User: The target is a peptidase inhibitor family I36 protein from Streptomyces sp. DSM 40971.

Target sequence: MNVLRNRKAATSALAALALAAAGALAGASPAAAASFENCDYGRVCLYPDSDGNGYPLQLGQCGWTHLTGWENTISSVKTHGNAVTLHDAWGDTVGHVGAWTQTNLSWAENDRAWSAYVHCP

Starting minibinder: QRKSREHNMVIVDPDKNQYYLARGTYYEDDDSVEITVEQATDKNGKEVEVDEELVEKHKEDFKEFVKKLQ

This is the structural model for those sequences.
Amino acid sequence: MNVLRNRKAATSALAALALAAAGALAGASPAAAASFENCDYGRVCLYPDSDGNGYPLQLGQCGWTHLTGWENTISSVKTHGNAVTLHDAWGDTVGHVGAWTQTNLSWAENDRAWSAYVHCP
Amino acid sequence: QRKSREHNMVIVDPDKNQYYLARGTYYEDDDSVEITVEQATDKNGKEVEVDEELVEKHKEDFKEFVKKLQ
């Protein structure tokens, strides 16, 4: 194989390396890679912003977690395993996020959630 | 050991940009609550100093939560 059959091929190779480094490393998905991050396997992750943005609180234990403060501050959820059910202060179900799911919370879920129940097998 | 009921709790104050993951413990003998903050961050994951007044004011709310789990 004669790599020098085409004299312009040598200069083209240098240009290709420059473009490949810039184009490939531009990471066509840096914003997409930011969504629903920092959620360990087996956790239920509660995100302060919609679409899995912001840094999550990770629930690892089965059963009840009390949610305090502003009920409208948790905007999205990732179940990296077990499902979670959200309840209001009267114990009524206001939402359910199935296992292995990434979703925004509805306005009612975000506004009224007072406790979360993680469903372990 | 003292009879107690312990649960995870999330404490949020969006005005102060504080998000806590904590363990609350309710003690049946003297009707008291202890809260141990395990993680305290802003919404971007930067560690923040725990505001003990914020923690203190949520103790009664935690007690109500525990008592509602009948």
């Amino acid at each position: 194989m004669n790599v020098l059959r085409n004299r312009k091929a040598a200069t083209s190779a240098l240009a290709a390396l420059a473009l490949a480094a810039a184009g490939a490393l531009a990471g066509a998905s840096p914003a997409a890679a930011a969504s629903f991050e920092n959620c360990d396997y087996g956790r239920v992750c509660l995100y302060p912003d919609s679409d899995g943005n912001g840094y999550p609180l990770q629930l690892g234990q089965c059963g009840w977690t009390h949610l305090t403060g502003w009920e409208n501050t948790i905007s999205s959820v990732k179940t990296h395993g077990n499902a979670v059910t959200l309840h209001d202060a009267w114990g009524d179900t206001v939402g359910h996020v199935g296992a292995w799911t990434q979703t925004n919370l509805s306005w009612a879920e975000n506004d009224r959630a007072w406790s979360a129940y993680v469903h372990c097998p | 050991q003292r009879k107690s009921r312990e649960h995870n709790m999330v404490i949020v104050d969006p005005d102060k940009n504080q998000y806590y993951l904590a363990r609350g413990t309710y003690y049946e003998d003297d009707d008291s609550v202890e809260i141990t903050v395990e993680q305290a961050t802003d919404k971007n994951g930067k560690e923040v100093e725990v505001d003990e007044e914020l923690v203190e004011k949520h103790k009664e709310d935690f007690k109500e939560f525990v008592k509602k789990l009948q």

Reply: All structures and binding outcomes discussed here are computed predictions, not measurements.

User: The first trial changes the binder with F65K and L69K. What happens?

Reply: Predicted affinity is far lower, so the start remains the reference. The binder's helix rests Phe65 against target Trp64, Thr65, His66, Trp114 and Ser115, and Leu69 against Trp64. The variant has no reliable pose, probably because charged lysines suit this aromatic patch poorly.

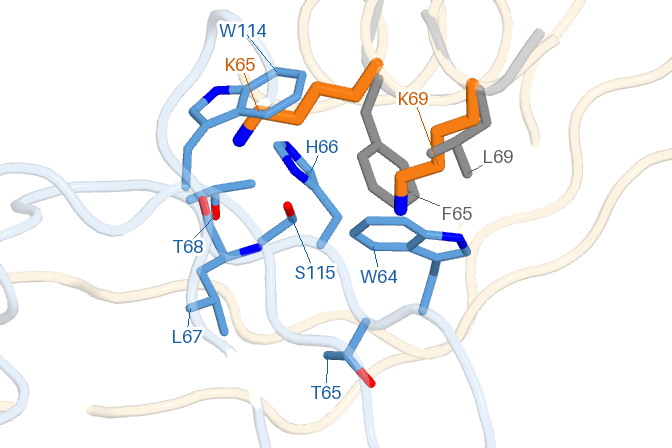
F65K and L69K overlaid on the earlier pose near target Trp64 and Trp114, with old side chains gray, new ones orange and target residues blue. The close-ups each come from a single predicted structure, whose polar contacts are dashed; only those that persist from model to model count as bonds in the text.

User: What about V12A with D61E?

Reply: The modelled interface improves, making this the reference. In the binder's first strand, Ala12 trades valine's contact with target Thr73 for Trp70 and gains a backbone hydrogen bond to Thr68. On the helix, the longer Glu61 keeps the hydrogen bond to target His66, adds one to Trp114, and packs against both and Thr68. Either change could be responsible.

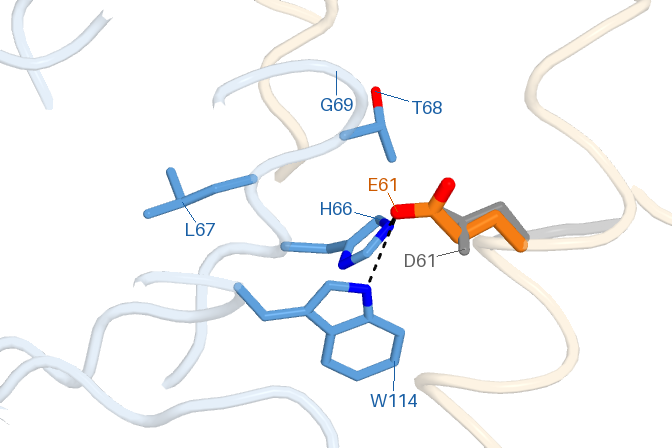
D61E beside target His66, Thr68 and Trp114.

User: How do L21R and K68V fare?

Reply: They are expected to hurt badly and are dropped. Binder Leu21, in the second strand, grazes target Leu57 and Leu59, while the helix's Lys68 lies against Trp114 and hydrogen-bonds to Ala89's backbone. No dependable pose emerges. Valine cannot make that bond, and arginine may sit poorly beside leucines.

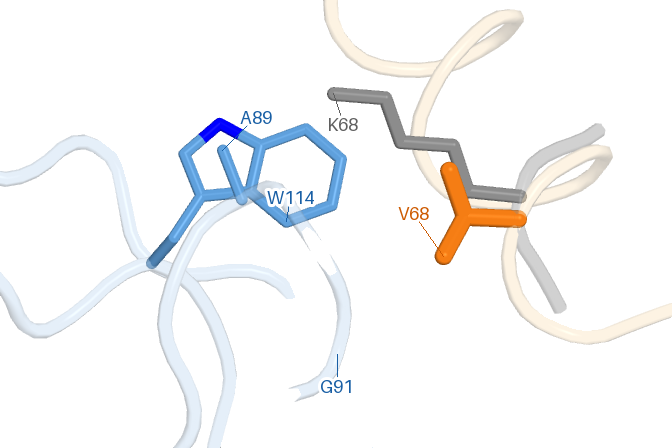
K68V near target Ala89 and Trp114.

User: And M9I with K68H?

Reply: This variant is predicted to bind more weakly, so the reference stands. In the first strand, Ile9 touches target His66 as methionine does. Binder His68, however, loses lysine's contacts with Ala89 and Trp114. That lost reach may outweigh new hydrogen bonds from binder His58 and Glu61 to target Thr68.

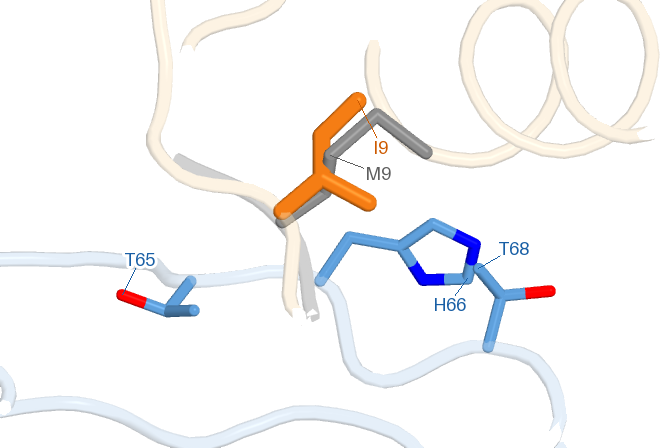
M9I beside target His66.

User: What do V10I and T41M do?

Reply: The modelled interface deteriorates sharply, and neither is kept. Like valine, binder Ile10 packs against target Leu57, Leu67 and Trp70 and pairs its backbone with His66 and Thr68, though an additional hydrogen bond to Thr68 disappears. In the third strand, Met41 turns a faint contact with target Tyr55 into packing on Tyr55 and Leu57. These contacts don't explain so large a decline.

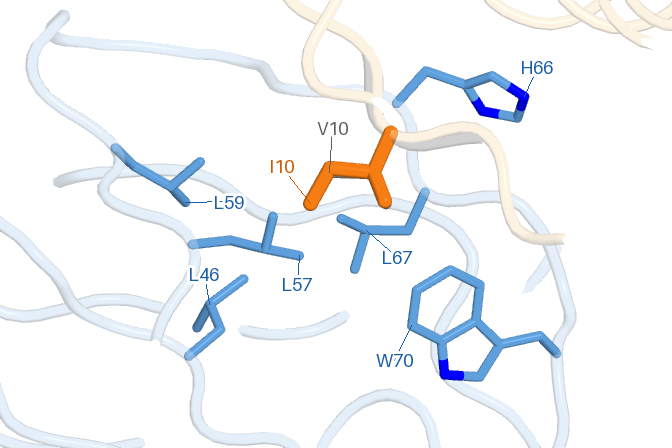
V10I near target Leu57 and Leu67, with the old binder overlaid on the new pose.

User: Suppose the helix takes E64K and F65W?

Reply: Predicted affinity is much lower, leaving the reference unchanged. Binder Lys64 loses glutamate's light touch on target Trp114, and Trp65 gains Trp64 but abandons Trp114. Binder Ala12 also loses its backbone bond to Thr68, and Tyr19 its contact with Leu57, suggesting that the bulkier ring may unsettle the wider interface.

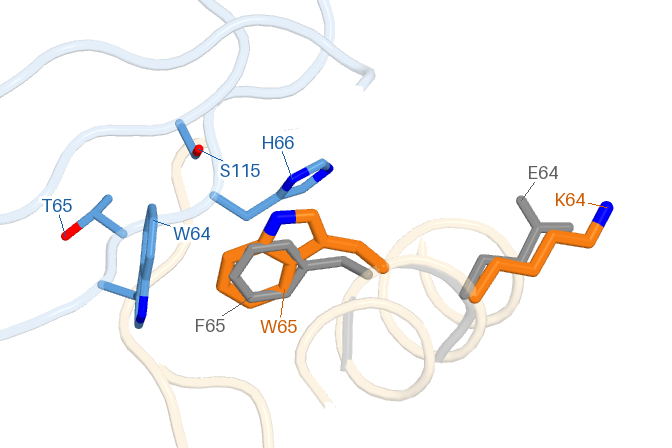
F65W and E64K near target Trp64 and His66, with the old binder overlaid on the new pose.

User: How about M9Y and E61D?

Reply: The pair is predicted to be very damaging and is discarded. Binder Met9 and Glu61 both meet target His66 in the reference, but the variant cannot be placed reliably. Shortening Glu61 probably forfeits Trp114. Since the start docks with Asp61, tyrosine's bulk is also suspect.

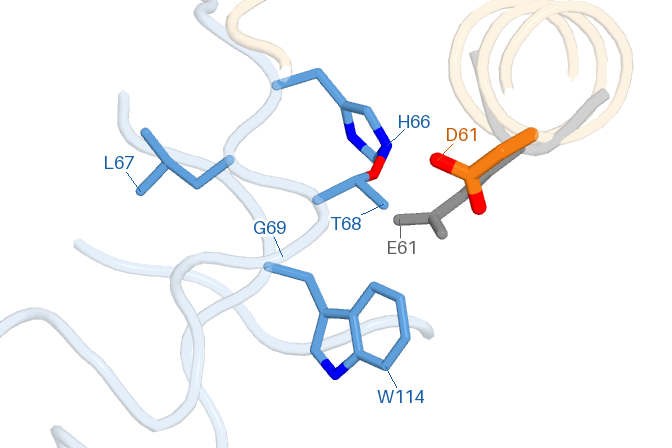
E61D near target His66 and Trp114.

User: What follows from M9P and Y19Q?

Reply: Much weaker binding is predicted, so both are dropped. Binder Tyr19, in the second strand, covers target Pro48, Leu57 and Trp70, and glutamine lacks its broad ring. Proline could distort the strand that pairs with the target. With the pose uncertain, neither explanation can be singled out.

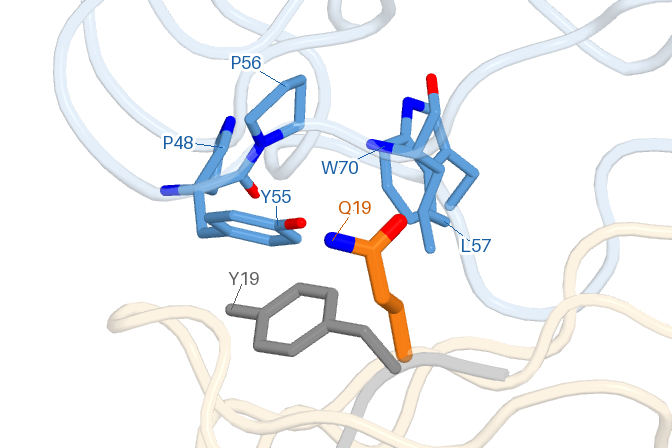
Y19Q overlaid on the earlier pose near target Pro48, Leu57 and Trp70.

User: And I11N with K43V?

Reply: These are expected to hurt greatly, and the reference stays. Binder Ile11, in the first strand, only brushes target Thr68. The loop residue Lys43 packs on target Pro48, pairs backbones with Tyr55 and forms a salt bridge with Asp49. Valine cannot supply that charge, which may be why no convincing pose appears.

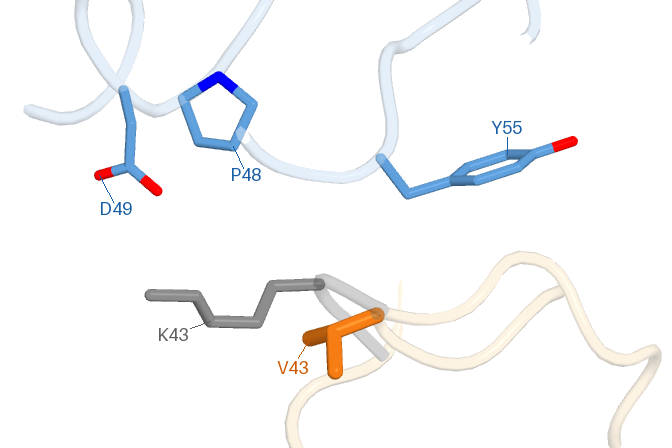
K43V near target Pro48, Asp49 and Tyr55.

User: What is the outcome for K16E and R23N?

Reply: Predicted affinity is higher, and this becomes the reference. The binder's loop position 16 has no lasting target contact either way, while Asn23, in the second strand, gives up arginine's hydrogen bond to target Gln61. The contacts don't account for the gain.

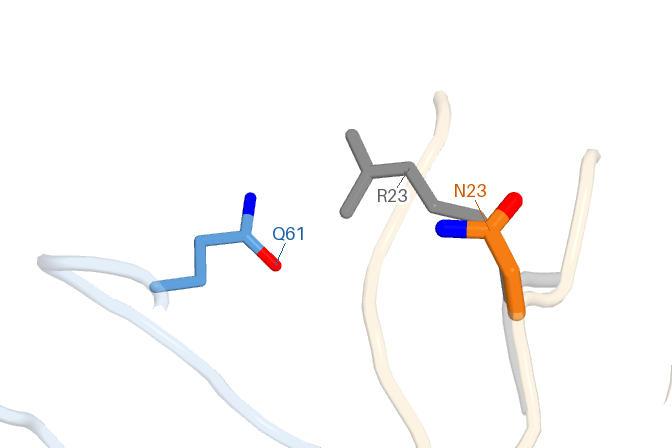
R23N near target Gln61.

User: What about L21Y with E61P?

Reply: The modelled interface deteriorates severely, so neither carries forward. Proline lacks binder Glu61's means of bonding to target His66 and Trp114 and may kink the helix. Tyrosine could crowd the spot beside target Leu57, though the pose is too uncertain to tell.

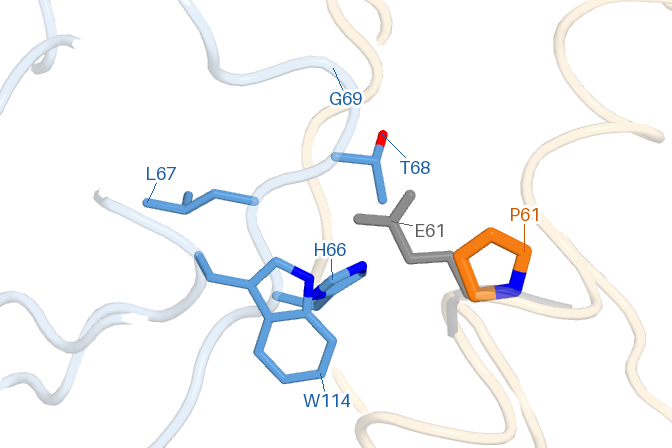
E61P overlaid on the earlier pose near target His66 and Trp114.

User: How do Q18K and H58R turn out?

Reply: The variant is predicted to bind more tightly and becomes the reference. On the helix, His58 only packs against target Thr68, whereas the longer Arg58 also hydrogen-bonds to its side chain and backbone. Binder Ile11 gains packing and Glu61 a hydrogen bond there, while Val10 loses its additional bond. Position 18, in the second strand, makes no stable contact before or after, so arginine is the likelier contributor.

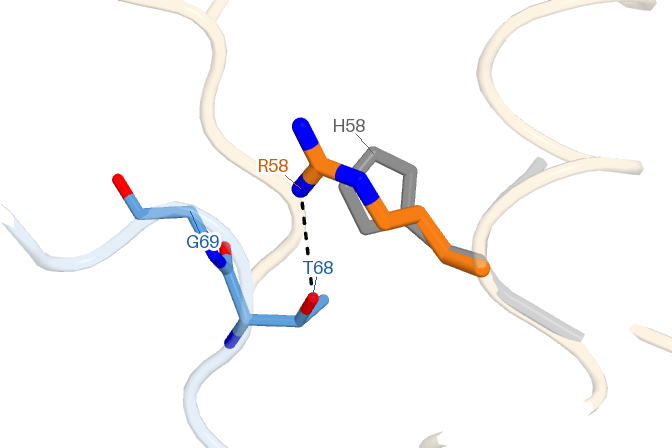
H58R beside target Thr68 and Gly69.

User: What happens with Y20W and F65L?

Reply: They are predicted to be highly damaging and are set aside, with no trustworthy pose. Binder Tyr20, in the second strand, scarcely meets target Leu57. Leucine stays hydrophobic but may not replace Phe65's flat ring against target His66 and Trp114.

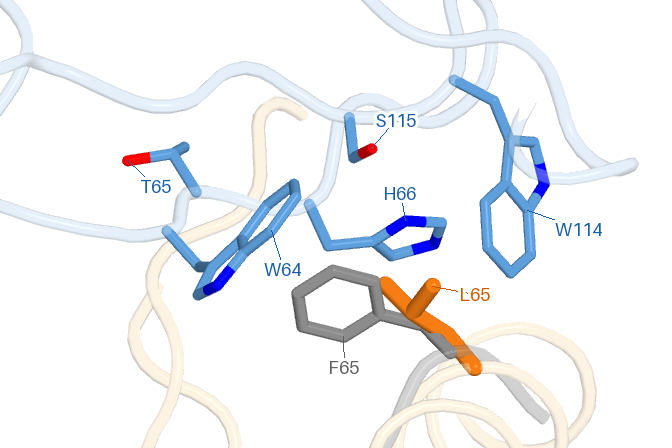
F65L overlaid on the earlier pose near target His66 and Trp114.

User: And F65K together with K68Y?

Reply: Predicted affinity is far lower, so the reference holds. The variant's placement is unresolved, but both changes alter residues touching target Trp114. Lysine removes binder Phe65's ring, and tyrosine may not reproduce Lys68's bond to target Ala89.

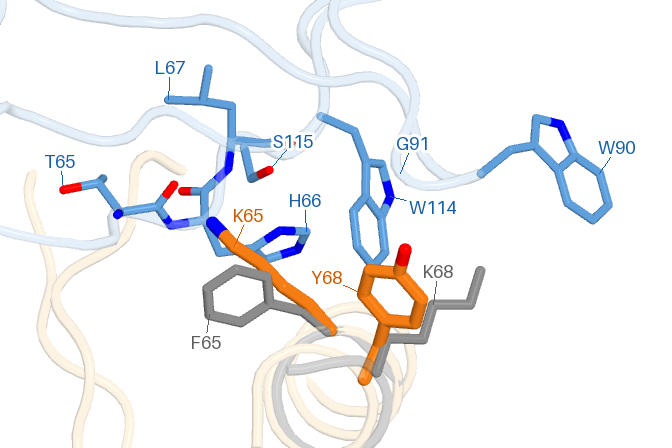
F65K and K68Y overlaid on the earlier pose near target His66 and Trp114.

User: How does V10L with F65L do?

Reply: It is expected to hurt considerably and is not kept. No clear pose is found. Leucine may fit less well than binder Val10 against target Leu57 and Leu67, but Phe65's ring is missing too, so the effects cannot be separated.

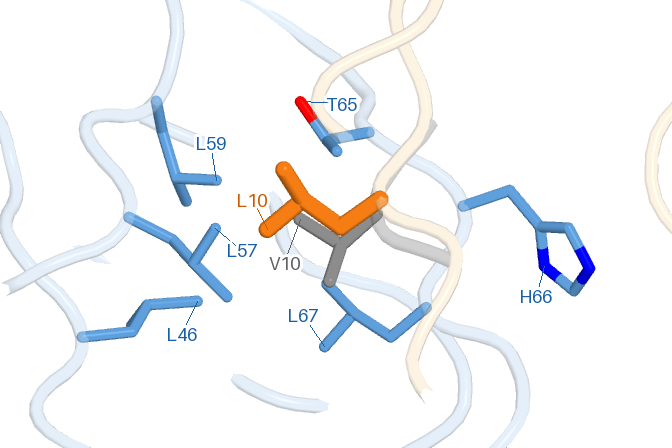
V10L overlaid on the earlier pose near target Leu57 and Leu67.

User: What about Y19V and E61K?

Reply: Far weaker binding is predicted, and the reference is retained. The variant has no credible placement. Valine probably cannot span target Pro48, Leu57 and Thr73 as binder Tyr19 does, and lysine reverses the charge where Glu61 hydrogen-bonds to target His66, Thr68 and Trp114.

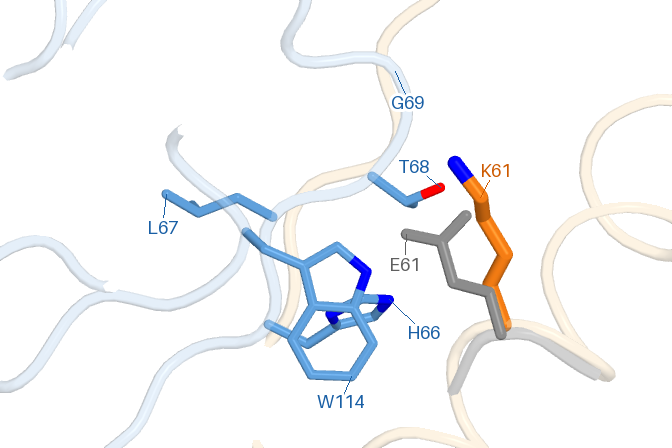
E61K overlaid on the earlier pose near target His66, Thr68 and Trp114.

User: Which design is best overall, and what does this target want?

Reply: The best carries V12A, K16E, Q18K, R23N, H58R and D61E. It has a confidently modelled interface and is predicted to bind much more tightly than the start.

Final sequence: QRKSREHNMVIADPDENKYYLANGTYYEDDDSVEITVEQATDKNGKEVEVDEELVEKRKEEFKEFVKKLQ

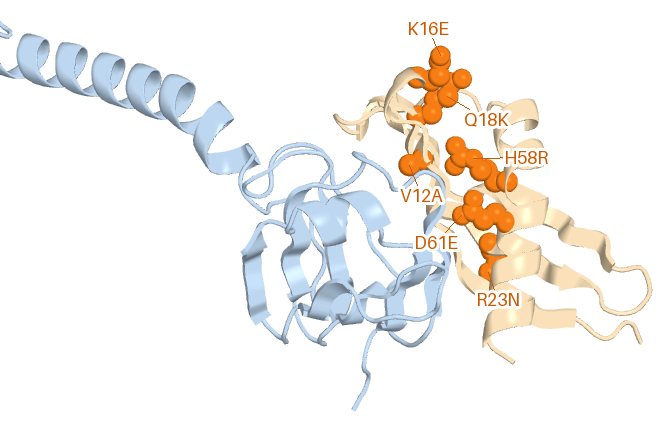
The final complex, with the target pale blue, the binder pale orange and changed side chains as orange spheres.

The predictions favor a binder strand whose Asn8, Val10 and Ala12 pair backbones with target His66 and Thr68, with compact side chains at 10 and 12. They favor aromatic Tyr19 over target Pro48 and Leu57, and positive Lys43 beside target Asp49. On the binder's helix, they favor long polar side chains: Arg58 for target Thr68, Glu61 for His66 and Trp114, and Lys68 for Ala89's backbone. Binder Phe65 and Leu69 supply the hydrophobic packing around target Trp114 and Trp64.

Changes came in pairs, so individual preferences remain inferences. The predictions argue against replacing binder Phe65 or Lys68, enlarging Val10, shrinking Tyr19, removing the charge at 43 or 61, or putting proline in the contacting strand or helix.